Substitutions in an antibody Fv modelled against a HicB family antitoxin

The target is a type II toxin-antitoxin system HicB family antitoxin from Desulfovibrionaceae, possibly a single domain of it: MRITIQMTQESDLVWRASALELPEVEARGESPQRAAQKVQALALRRLAERLEGDDFVPVLEDIAFDMPYFEPVAER

The starting Fv is: VH: EVKLVESGGGLVQPGGSLSLSCAASGFTFSYYDMTWVRQPPGKALEWLALIDNEADGPTTEYSASVKGRFTISRDNSQSILYLQMNALRAEDSATYYCTRESEGSFPLDYWGQGTTLTVSS VL: DIQMTQSPASLSVSVGETVTITCRATKNIDNRLAWYQQKQGRSPQLLVYAASNLEDGVPSRFSGSGSGTQFSLRINSLQSEDFGNYYCQHNYGFRSTFGGGTKLEIK

In silico complex, binder last:
């Protein structure tokens, strides 16, 4: 399963990351690195919940994140 | 079932202090950002404060009306959200709601029943 | 801070009518808007998130629309249980604000 991470800056020191393939998976942080880590953690928890539920069908063979490139900047 | 139960409201004199708590159950508390919202009698909802789910050094934000007077905190091991309120004023009289921010788009998906603070002059 | 201007402040309508409530933001908030219903004496309940997504268990006669700075909540075929107060809330960034509310009364 491939998970595409999208990233936007909402205001000074606020970054929001989302997972395109997993609706309602978003996270925000004070840096793009923190927002990315939080959205990855949320995505993995969501997948774990699907595996534990009755409505999930296939076994997952691999999981990959397509991360956006973000340069280290003074968190602007 | 998700439950949020606020407590600690009461009658306080102007300039006084009070601490609210919110007991959370039915979900993994440490996964969620948490929020306090208040509503003066017969008036609109007012967002007050947010604390994110970071275990160490969580991000906190406050409305301008309470910044410097109120402190939001959480105890993830006990699943309790707190609001410390200092330098209370008559305009702080309201019902205070504990709320959970949903995963994803961050709406407030669960609300407690509220606890009432009255600041009498 | 981003301010939310909600209108109308109150509305008196009959069962079966269609109602639209609006919110305007002072800056672009993308789709970061939620709608809440509060019945008298009760806690608010989430109706719509991300501008247009209906929360589970909310009747399909409710719908949200808009993006950027202009948003609407529409109630089709109004039912007697729909009376109460309605609030919009932006959740753009870490800080948030509510609209001033709309009191919906049944004529």
């Amino acid at each position: 399963m491939r998970i595409t991470i999208q990233m936007t800056q909402e205001s000074d020191l606020v970054w929001r990351a989302s997972a395109l393939e997993l609706p309602e998976v978003e996270a925000r942080g004070e840096s793009p690195q923190r927002a990315a880590q939080k959205v990855q953690a949320l995505a993995l928890r969501r997948l774990a919940e699907r595996l534990e539920g009755d409505d999930f069908v296939p076994v997952l063979e691999d999981i990959a994140f397509d991360m956006p490139y973000f340069e280290p900047v003074a968190e602007r | 079932e998700v439950k949020l139960v606020e407590s600690g409201g009461g009658l306080v004199q102007p300039g006084g202090s009070l601490s609210l708590s919110c007991a959370a159950s039915g979900f993994t508390f440490s996964y969620y950002d948490m929020t306090w919202v208040r509503q003066p009698p017969g008036k609109a909802l007012e967002w007050l404060a947010l604390i994110d789910n970071e275990a160490d050094g969580p991000t906190t934000e406050y409305s301008a009306s309470v910044k410097g007077r109120f402190t939001i905190s959480r105890d993830n091991s006990q699943s309790i959200l707190y609001l410390q309120m200092n330098a209370l004023r008559a305009e702080d009289s309201a019902t205070y709601y504990c709320t959970r921010e949903s995963e994803g788009s961050f709406p407030l998906d669960y609300w407690g029943q509220g606890t009432t603070l009255t600041v009498s002059s | 801070d981003i301010q939310m201007t909600q209108s109308p402040a109150s509305l008196s309508v009959s069962v079966g009518e269609t109602v639209t409530i609006t919110c305007r933001a002072t800056k672009n908030i993308d789709n970061r808007l939620a709608w809440y219903q509060q019945k008298q004496g009760r806690s608010p309940q989430l109706l719509v998130y991300a501008a247009s997504n209906l929360e589970d268990g909310v009747p399909s006669r409710f719908s949200g629309s808009g993006s950027g700075t202009q948003f609407s909540l529409r109630i089709n075929s109004l039912q007697s249980e729909d009376f109460g107060n309605y609030y919009c809330q932006h959740n753009y960034g870490f800080r948030s604000t509510f609209g001033g509310g709309t009191k919906l009364e049944i004529k």

The site spans a basic helical face (Arg34, Lys38, Arg45 and Arg46, with Gln37 and Leu42), strands of mixed charge (Glu10, Val14, Arg16, Glu26, Arg28) and nearby loops (Leu13, Glu24, Glu30). Numbering is sequential along each chain; binder residues are marked VH or VL, and unmarked residues are the target's. All structures and effects described here are a structural model's predictions, plausible but untested.

1. The VH G104D, VL Y92H mutant shows greatly reduced predicted binding, and the model cannot place it reliably. In the starting design, VH Gly104 of CDR-H3 grazes Arg16, Glu24, Glu26 and Leu42, while VL Tyr92 of CDR-L3 rests against Glu10. An added side chain may crowd the glycine's position, and histidine may fit less well than tyrosine, but the two effects cannot be separated.

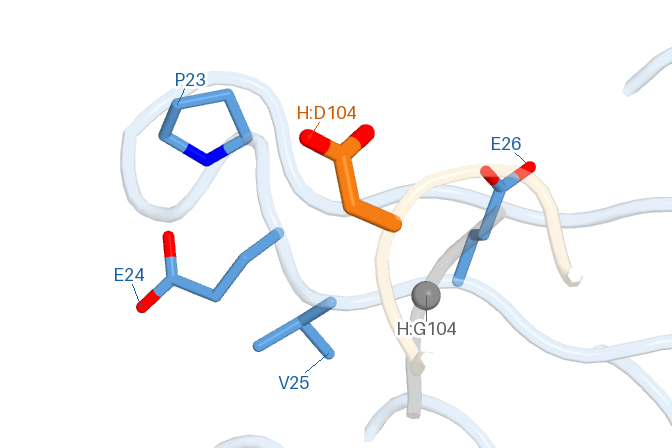
VH G104D near Pro23, Glu24, Val25 and Glu26, with the old side chain gray, the new one orange and target residues blue. Here and below, any dashes link polar atoms that lie close in one sampled model; the description keeps to bonds found in a majority of the models.

2. For the VL Y49L mutant, the computed strength of binding stays about the same. The framework tyrosine lies against Glu24 and hydrogen-bonds to it, whereas leucine makes no lasting contact; VH Phe106 also loses touch with Glu26. These contacts appear to contribute little, and the starting design is kept.

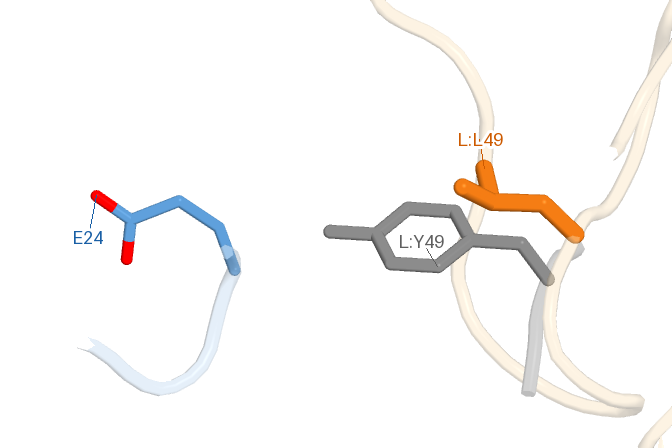
VL Y49L beside Glu24.

3. The VH S105K, VL F94E mutant is predicted to engage the target less strongly than the starting design, with no dependable pose. VH Ser105 only brushes Arg16, Glu24 and Glu26, but VL Phe94 covers Val14, Arg28 and Gly29. Glutamate may be a poor partner for the nonpolar Val14, although the long lysine could equally be responsible.

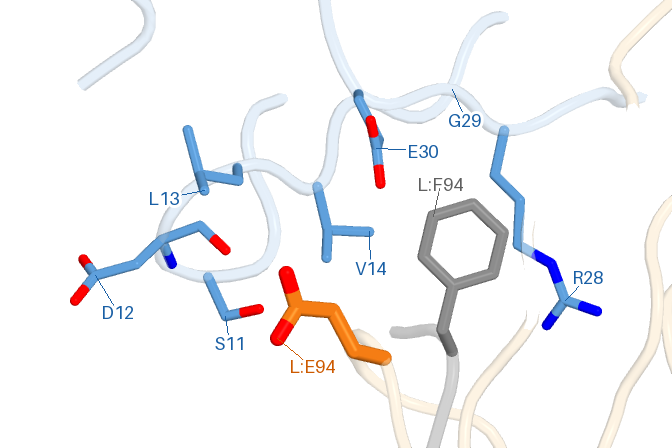
VL F94E, laid onto the earlier design's pose, near Val14, Arg28 and Gly29.

4. Carrying VH Y31F and VH E54A, the binder is expected to attach with about equal firmness. In CDR-H1, phenylalanine leans on Arg45 just as tyrosine does, suggesting that the hydroxyl is unnecessary. In CDR-H2, alanine gives up the glutamate's salt bridge and scarcely reaches Arg34, so that charge also seems dispensable. Neither substitution is kept.

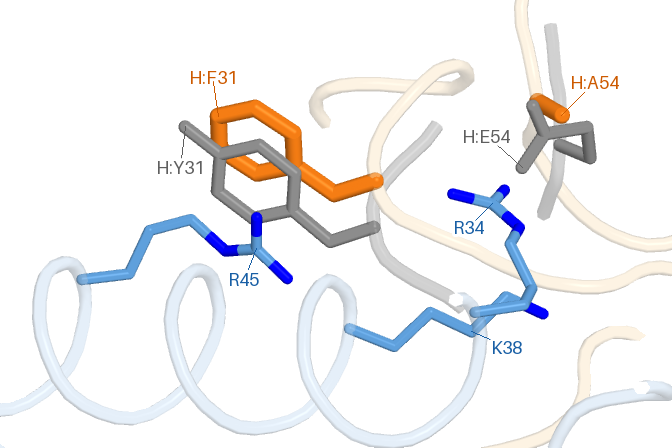
VH E54A and VH Y31F with Arg34, Lys38 and Arg45.

5. The VH N53W, VL Y49S mutant shows essentially unchanged predicted binding. Tryptophan turns a glancing CDR-H2 contact with Lys38 into a close one. Serine, however, drops the tyrosine's contacts with Glu24, and VH Glu103 slips off Leu42. The gain and losses may cancel, or each may be small; the starting design stays.

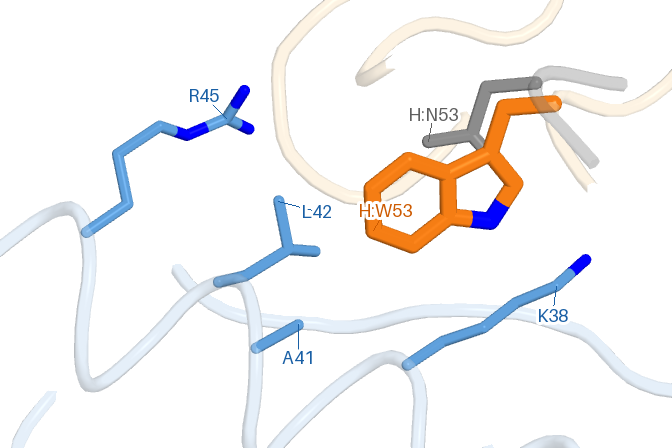
VH N53W with Lys38, Ala41, Leu42 and Arg45.

6. For the VL R32N, VL Y92E mutant, the predicted strength of binding shrinks sharply, and no clear pose emerges. VL Arg32 of CDR-L1 forms salt bridges with Glu10 and Glu26 while lying against the like-charged Arg16. The short, neutral asparagine cannot form such bridges, and glutamate replaces the ring beside Glu10 with a potentially repulsive charge. Either change could explain the loss.

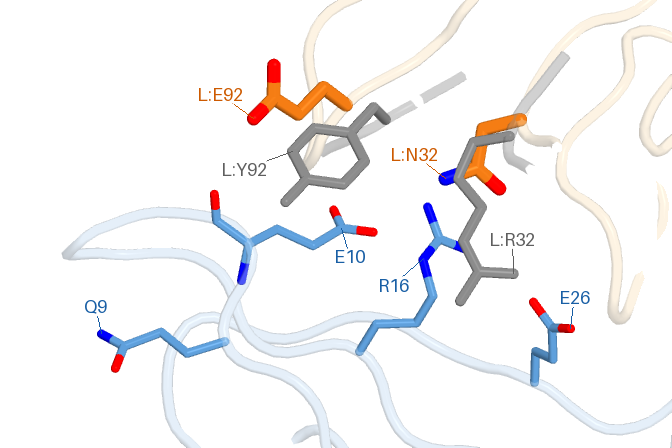
VL R32N and VL Y92E with Gln9, Glu10, Arg16 and Glu26.

7. The VH T59F, VL F94L mutant engages the target, in the model, about as strongly as the starting design, which is retained. VH Thr59 of CDR-H2 touches Glu30, whereas phenylalanine there meets Leu13. VL Leu94 keeps Val14 but lets go of Arg28 and Gly29, and the backbone hydrogen bond from VL Gly93 to Arg28 disappears. A smaller nonpolar side chain seems adequate beside Val14, at least in this pairing.

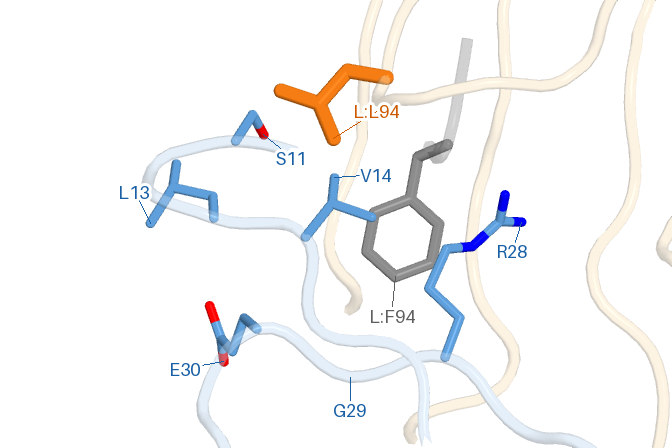
VL F94L near Leu13, Val14, Arg28 and Gly29.

8. Carrying VH Y31D, the binder is predicted to attach far less firmly, and its position becomes uncertain. Aspartate might seem a natural partner for Arg45, but it removes the ring that lies against that arginine. Since phenylalanine was tolerated in mutant 4, a broad aromatic surface probably matters more here than opposite charge.

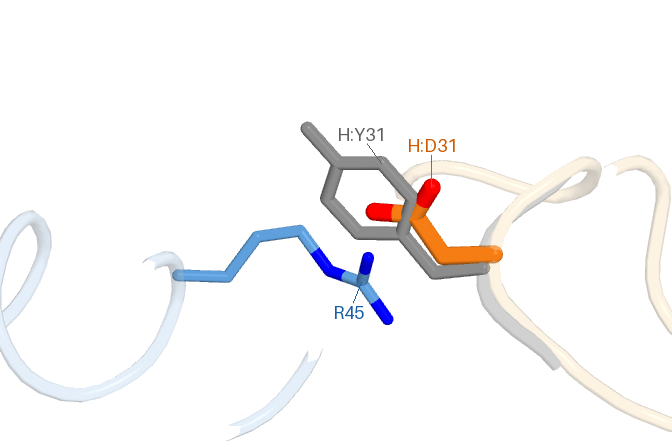
VH Y31D, laid onto the earlier design's pose, beside Arg45.

9. The VH L50D mutant shows much weaker predicted binding and has no trustworthy pose. VH Leu50 of CDR-H2 makes only slight contact with Arg28, so lost target contacts hardly explain the drop. One possibility is that the short aspartate brings a charge into a sheltered position without reaching far enough to pair with the arginine.

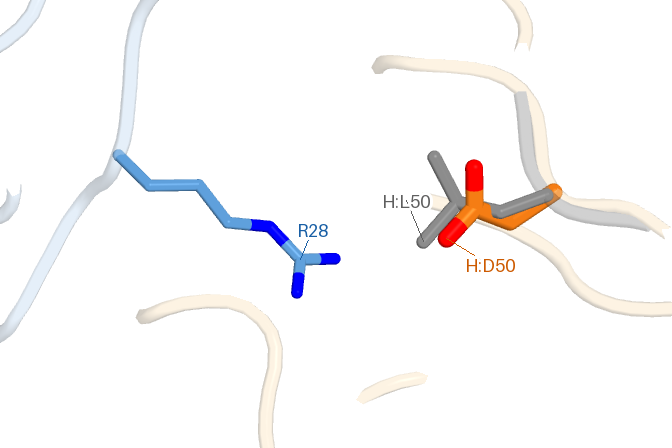
VH L50D, laid onto the earlier design's pose, beside Arg28.

10. For the VH G57D, VL R32K mutant, the predicted strength of binding grows. Neither glycine nor aspartate at VH 57, in CDR-H2, makes a stable target contact. VL Lys32 retains the salt bridge to Glu26 and still lies against Arg16, but no longer pairs with Glu10. These contacts do not explain the gain, although an extra acid could suit the basic face at long range. Both substitutions are carried forward in the best design so far.

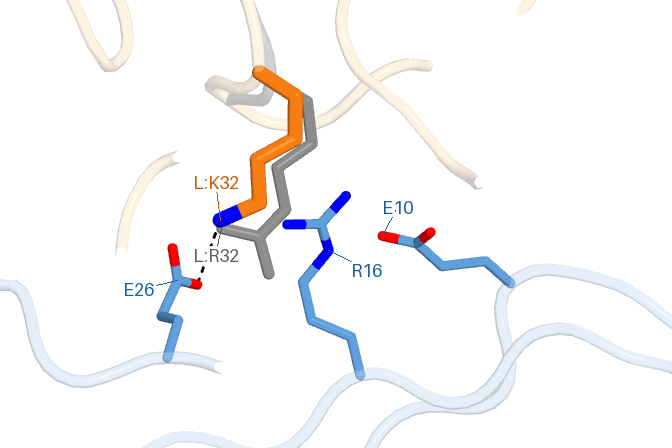
VL R32K with Glu10, Arg16 and Glu26.

11. The VL K32Y mutant is computed to engage the target about as strongly as the best design so far. Tyrosine lies against Arg16 and Glu26, trading the salt bridge to Glu26 for a hydrogen bond and removing the like charge near Arg16. Elsewhere, VH Glu54 loses a salt bridge to Lys38 and VL Tyr49 leaves Glu24. Reaching Glu26 with a hydrogen-bond donor may matter more than being positive. VL Lys32 is kept.

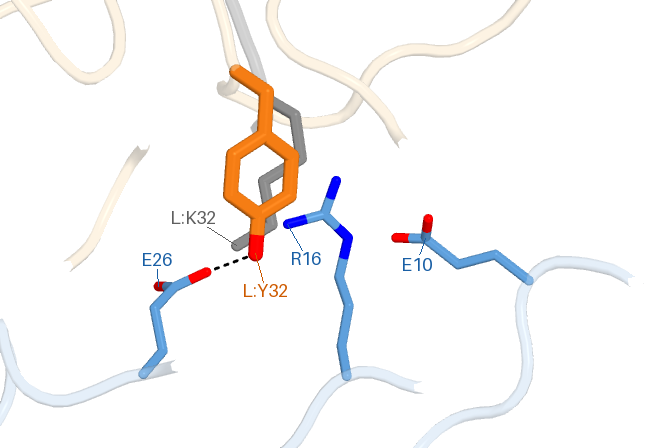
VL K32Y with Glu10, Arg16 and Glu26.

12. Carrying VH Y31D, now added to mutant 10, the binder is expected to attach less firmly. The tyrosine's contact with Arg45 is lost, and aspartate forms no persistent interaction in its place. The result agrees with mutant 8 and again suggests that this position needs a ring against the arginine.

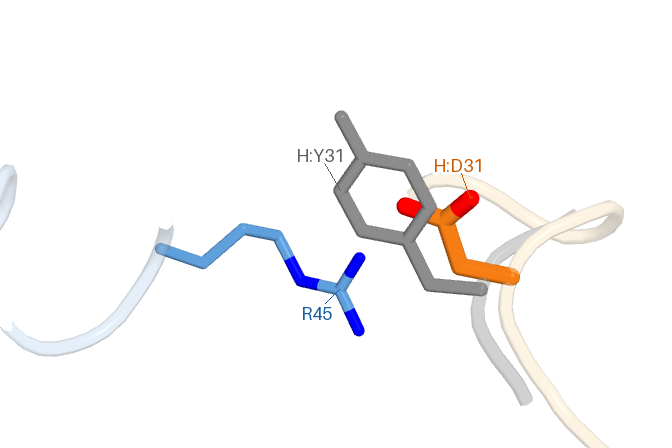
VH Y31D beside Arg45.

13. The VH E103R, VH F106Y mutant shows reduced predicted binding. Both positions are in CDR-H3. VH Glu103 touches Leu42 and forms salt bridges with Arg45 and Arg46; arginine abandons all three for Glu24, plausibly repelled by the basic helix. VH Phe106 spans Arg16, Glu26, Ala27 and Arg28, whereas tyrosine retains only Glu26. VH Glu54 settles against Arg34, but VL Tyr49 loses its hydrogen bond to Glu24. With contacts lost at both substituted positions, neither can be singled out.

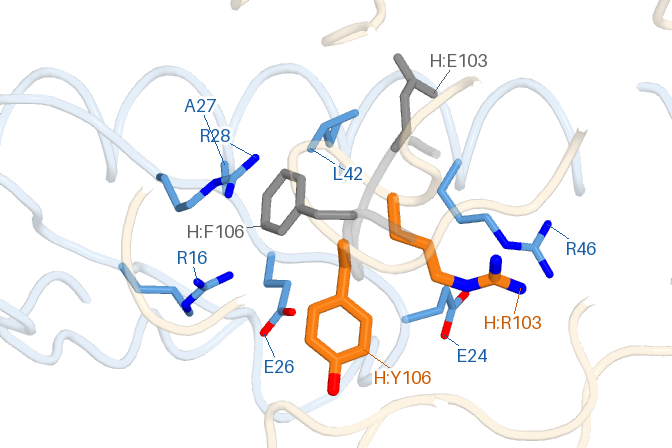
VH E103R and VH F106Y with Arg16, Glu24, Glu26, Ala27, Arg28, Leu42 and Arg46.

14. For the VH L50E, VL F94L mutant, the modelled strength of binding grows. VH Glu50 replaces the leucine's faint contact with a salt bridge to Arg28, perhaps because it reaches one methylene farther than the aspartate of mutant 9. VL Leu94 only skims Ser11, Leu13 and Val14, giving up the phenylalanine's closer fit to Val14, Arg28 and Gly29. VL Gly93 loses its backbone hydrogen bond to Arg28, and VH Glu54 sits less closely against Lys38. The new bridge is a plausible source of the gain, but VH L50E is not tested alone. Both substitutions enter the best design so far.

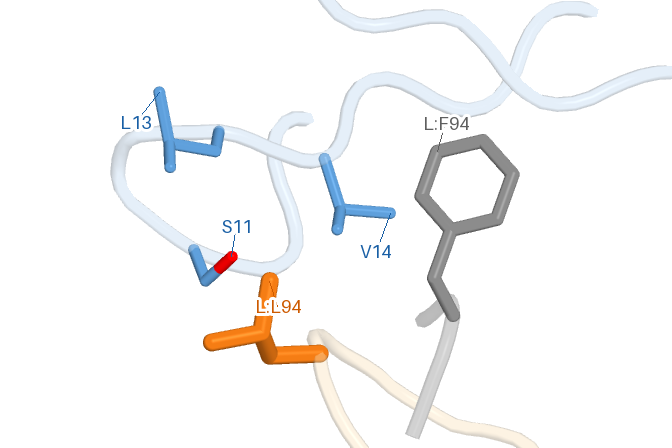
VL F94L near Ser11, Leu13 and Val14, with the old binder laid onto the new pose.

15. The VH G104K, VL K32Y mutant is predicted to engage the target far less strongly than the best design so far. VH Lys104 makes a salt bridge with Glu24, which glycine merely grazes, while VL Tyr32 keeps Arg16 but loses Glu26. Other contacts shift: VH Asp33 switches from Arg28 to Lys38, VH Asp52 gains Arg34, and VH Ser105 hydrogen-bonds to Glu26. Salt bridges from VH Glu54 to Lys38 and VH Glu103 to Arg45 disappear. Because VL K32Y was tolerated on an earlier background, suspicion falls on VH 104, where a side chain of either charge may disturb the loop's fit.

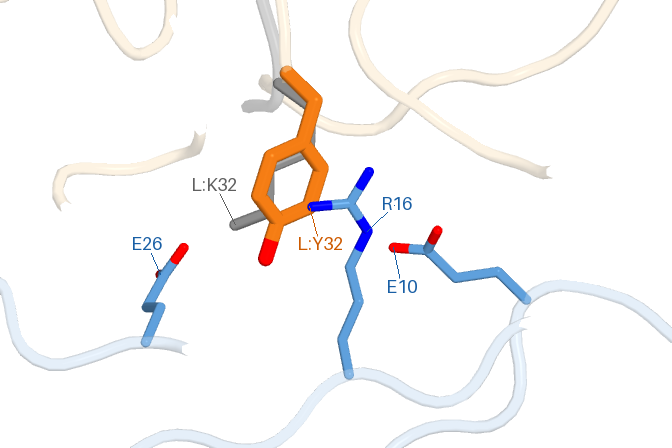
VL K32Y with Glu10, Arg16 and Glu26.

16. Carrying VH E54W, the binder is predicted to attach more firmly. The glutamate's salt bridges with Arg34 and Lys38 give way to an indole lying across Arg34, Gln37 and Lys38. VH Asp52 gains a salt bridge and VH Thr59 a hydrogen bond to Arg34, and VL Leu94 closes on Val14, although VH Asp33 loses its bridge to Arg28. The ring probably covers the long aliphatic parts of the helix side chains while its neighbours satisfy their charges. The substitution is kept.

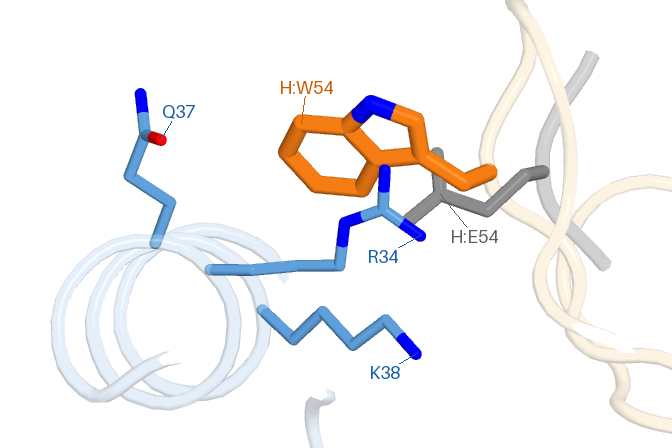
VH E54W with Arg34, Gln37 and Lys38.

Mutant 16 is the best design overall, combining VH L50E, E54W and G57D with VL R32K and F94L. Its predicted binding is far better than that of the starting Fv, though confidence in the modelled interface is only moderate.

The final sequence is: VH: EVKLVESGGGLVQPGGSLSLSCAASGFTFSYYDMTWVRQPPGKALEWLAEIDNWADDPTTEYSASVKGRFTISRDNSQSILYLQMNALRAEDSATYYCTRESEGSFPLDYWGQGTTLTVSS VL: DIQMTQSPASLSVSVGETVTITCRATKNIDNKLAWYQQKQGRSPQLLVYAASNLEDGVPSRFSGSGSGTQFSLRINSLQSEDFGNYYCQHNYGLRSTFGGGTKLEIK

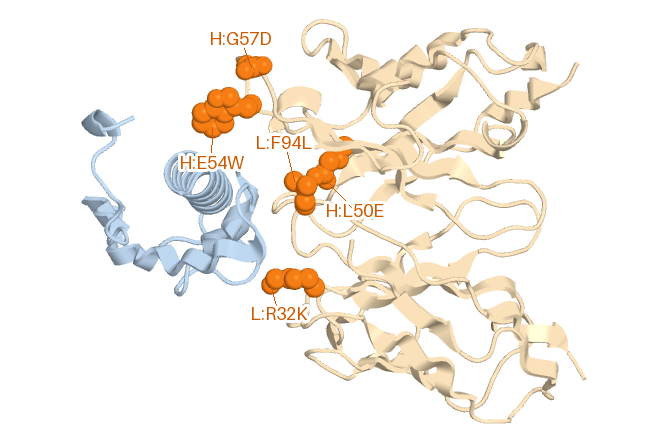
The final complex, with the target pale blue, the binder pale orange and side chains that differ from the start as orange spheres.

Against this target, the predictions favor a mixture of aromatic rings and well-placed acids. The basic helical face takes a ring at VH 31 against Arg45 and a tryptophan at VH 54 across Arg34, Gln37 and Lys38. Its charges are met by VH Asp52, at Arg34 and Lys38, and VH Glu103, at Arg45 and Arg46. On the strands, Arg28 pairs with VH Glu50 and VH Glu101. VL 32 suits a long side chain that bonds to Glu26, VL Tyr92 and the VL Gly93 backbone meet Glu10, and VL 94 suits a nonpolar residue beside Val14. VL 49 appears tolerant of change.

The predictions argue against aspartate at VH 31 or VH 50, despite the neighbouring arginines. Less certainly, since the evidence comes from double mutants, they also argue against replacing VH Gly104 or VL Tyr92, reversing the charge at VH 103, or placing an acid at VL 94.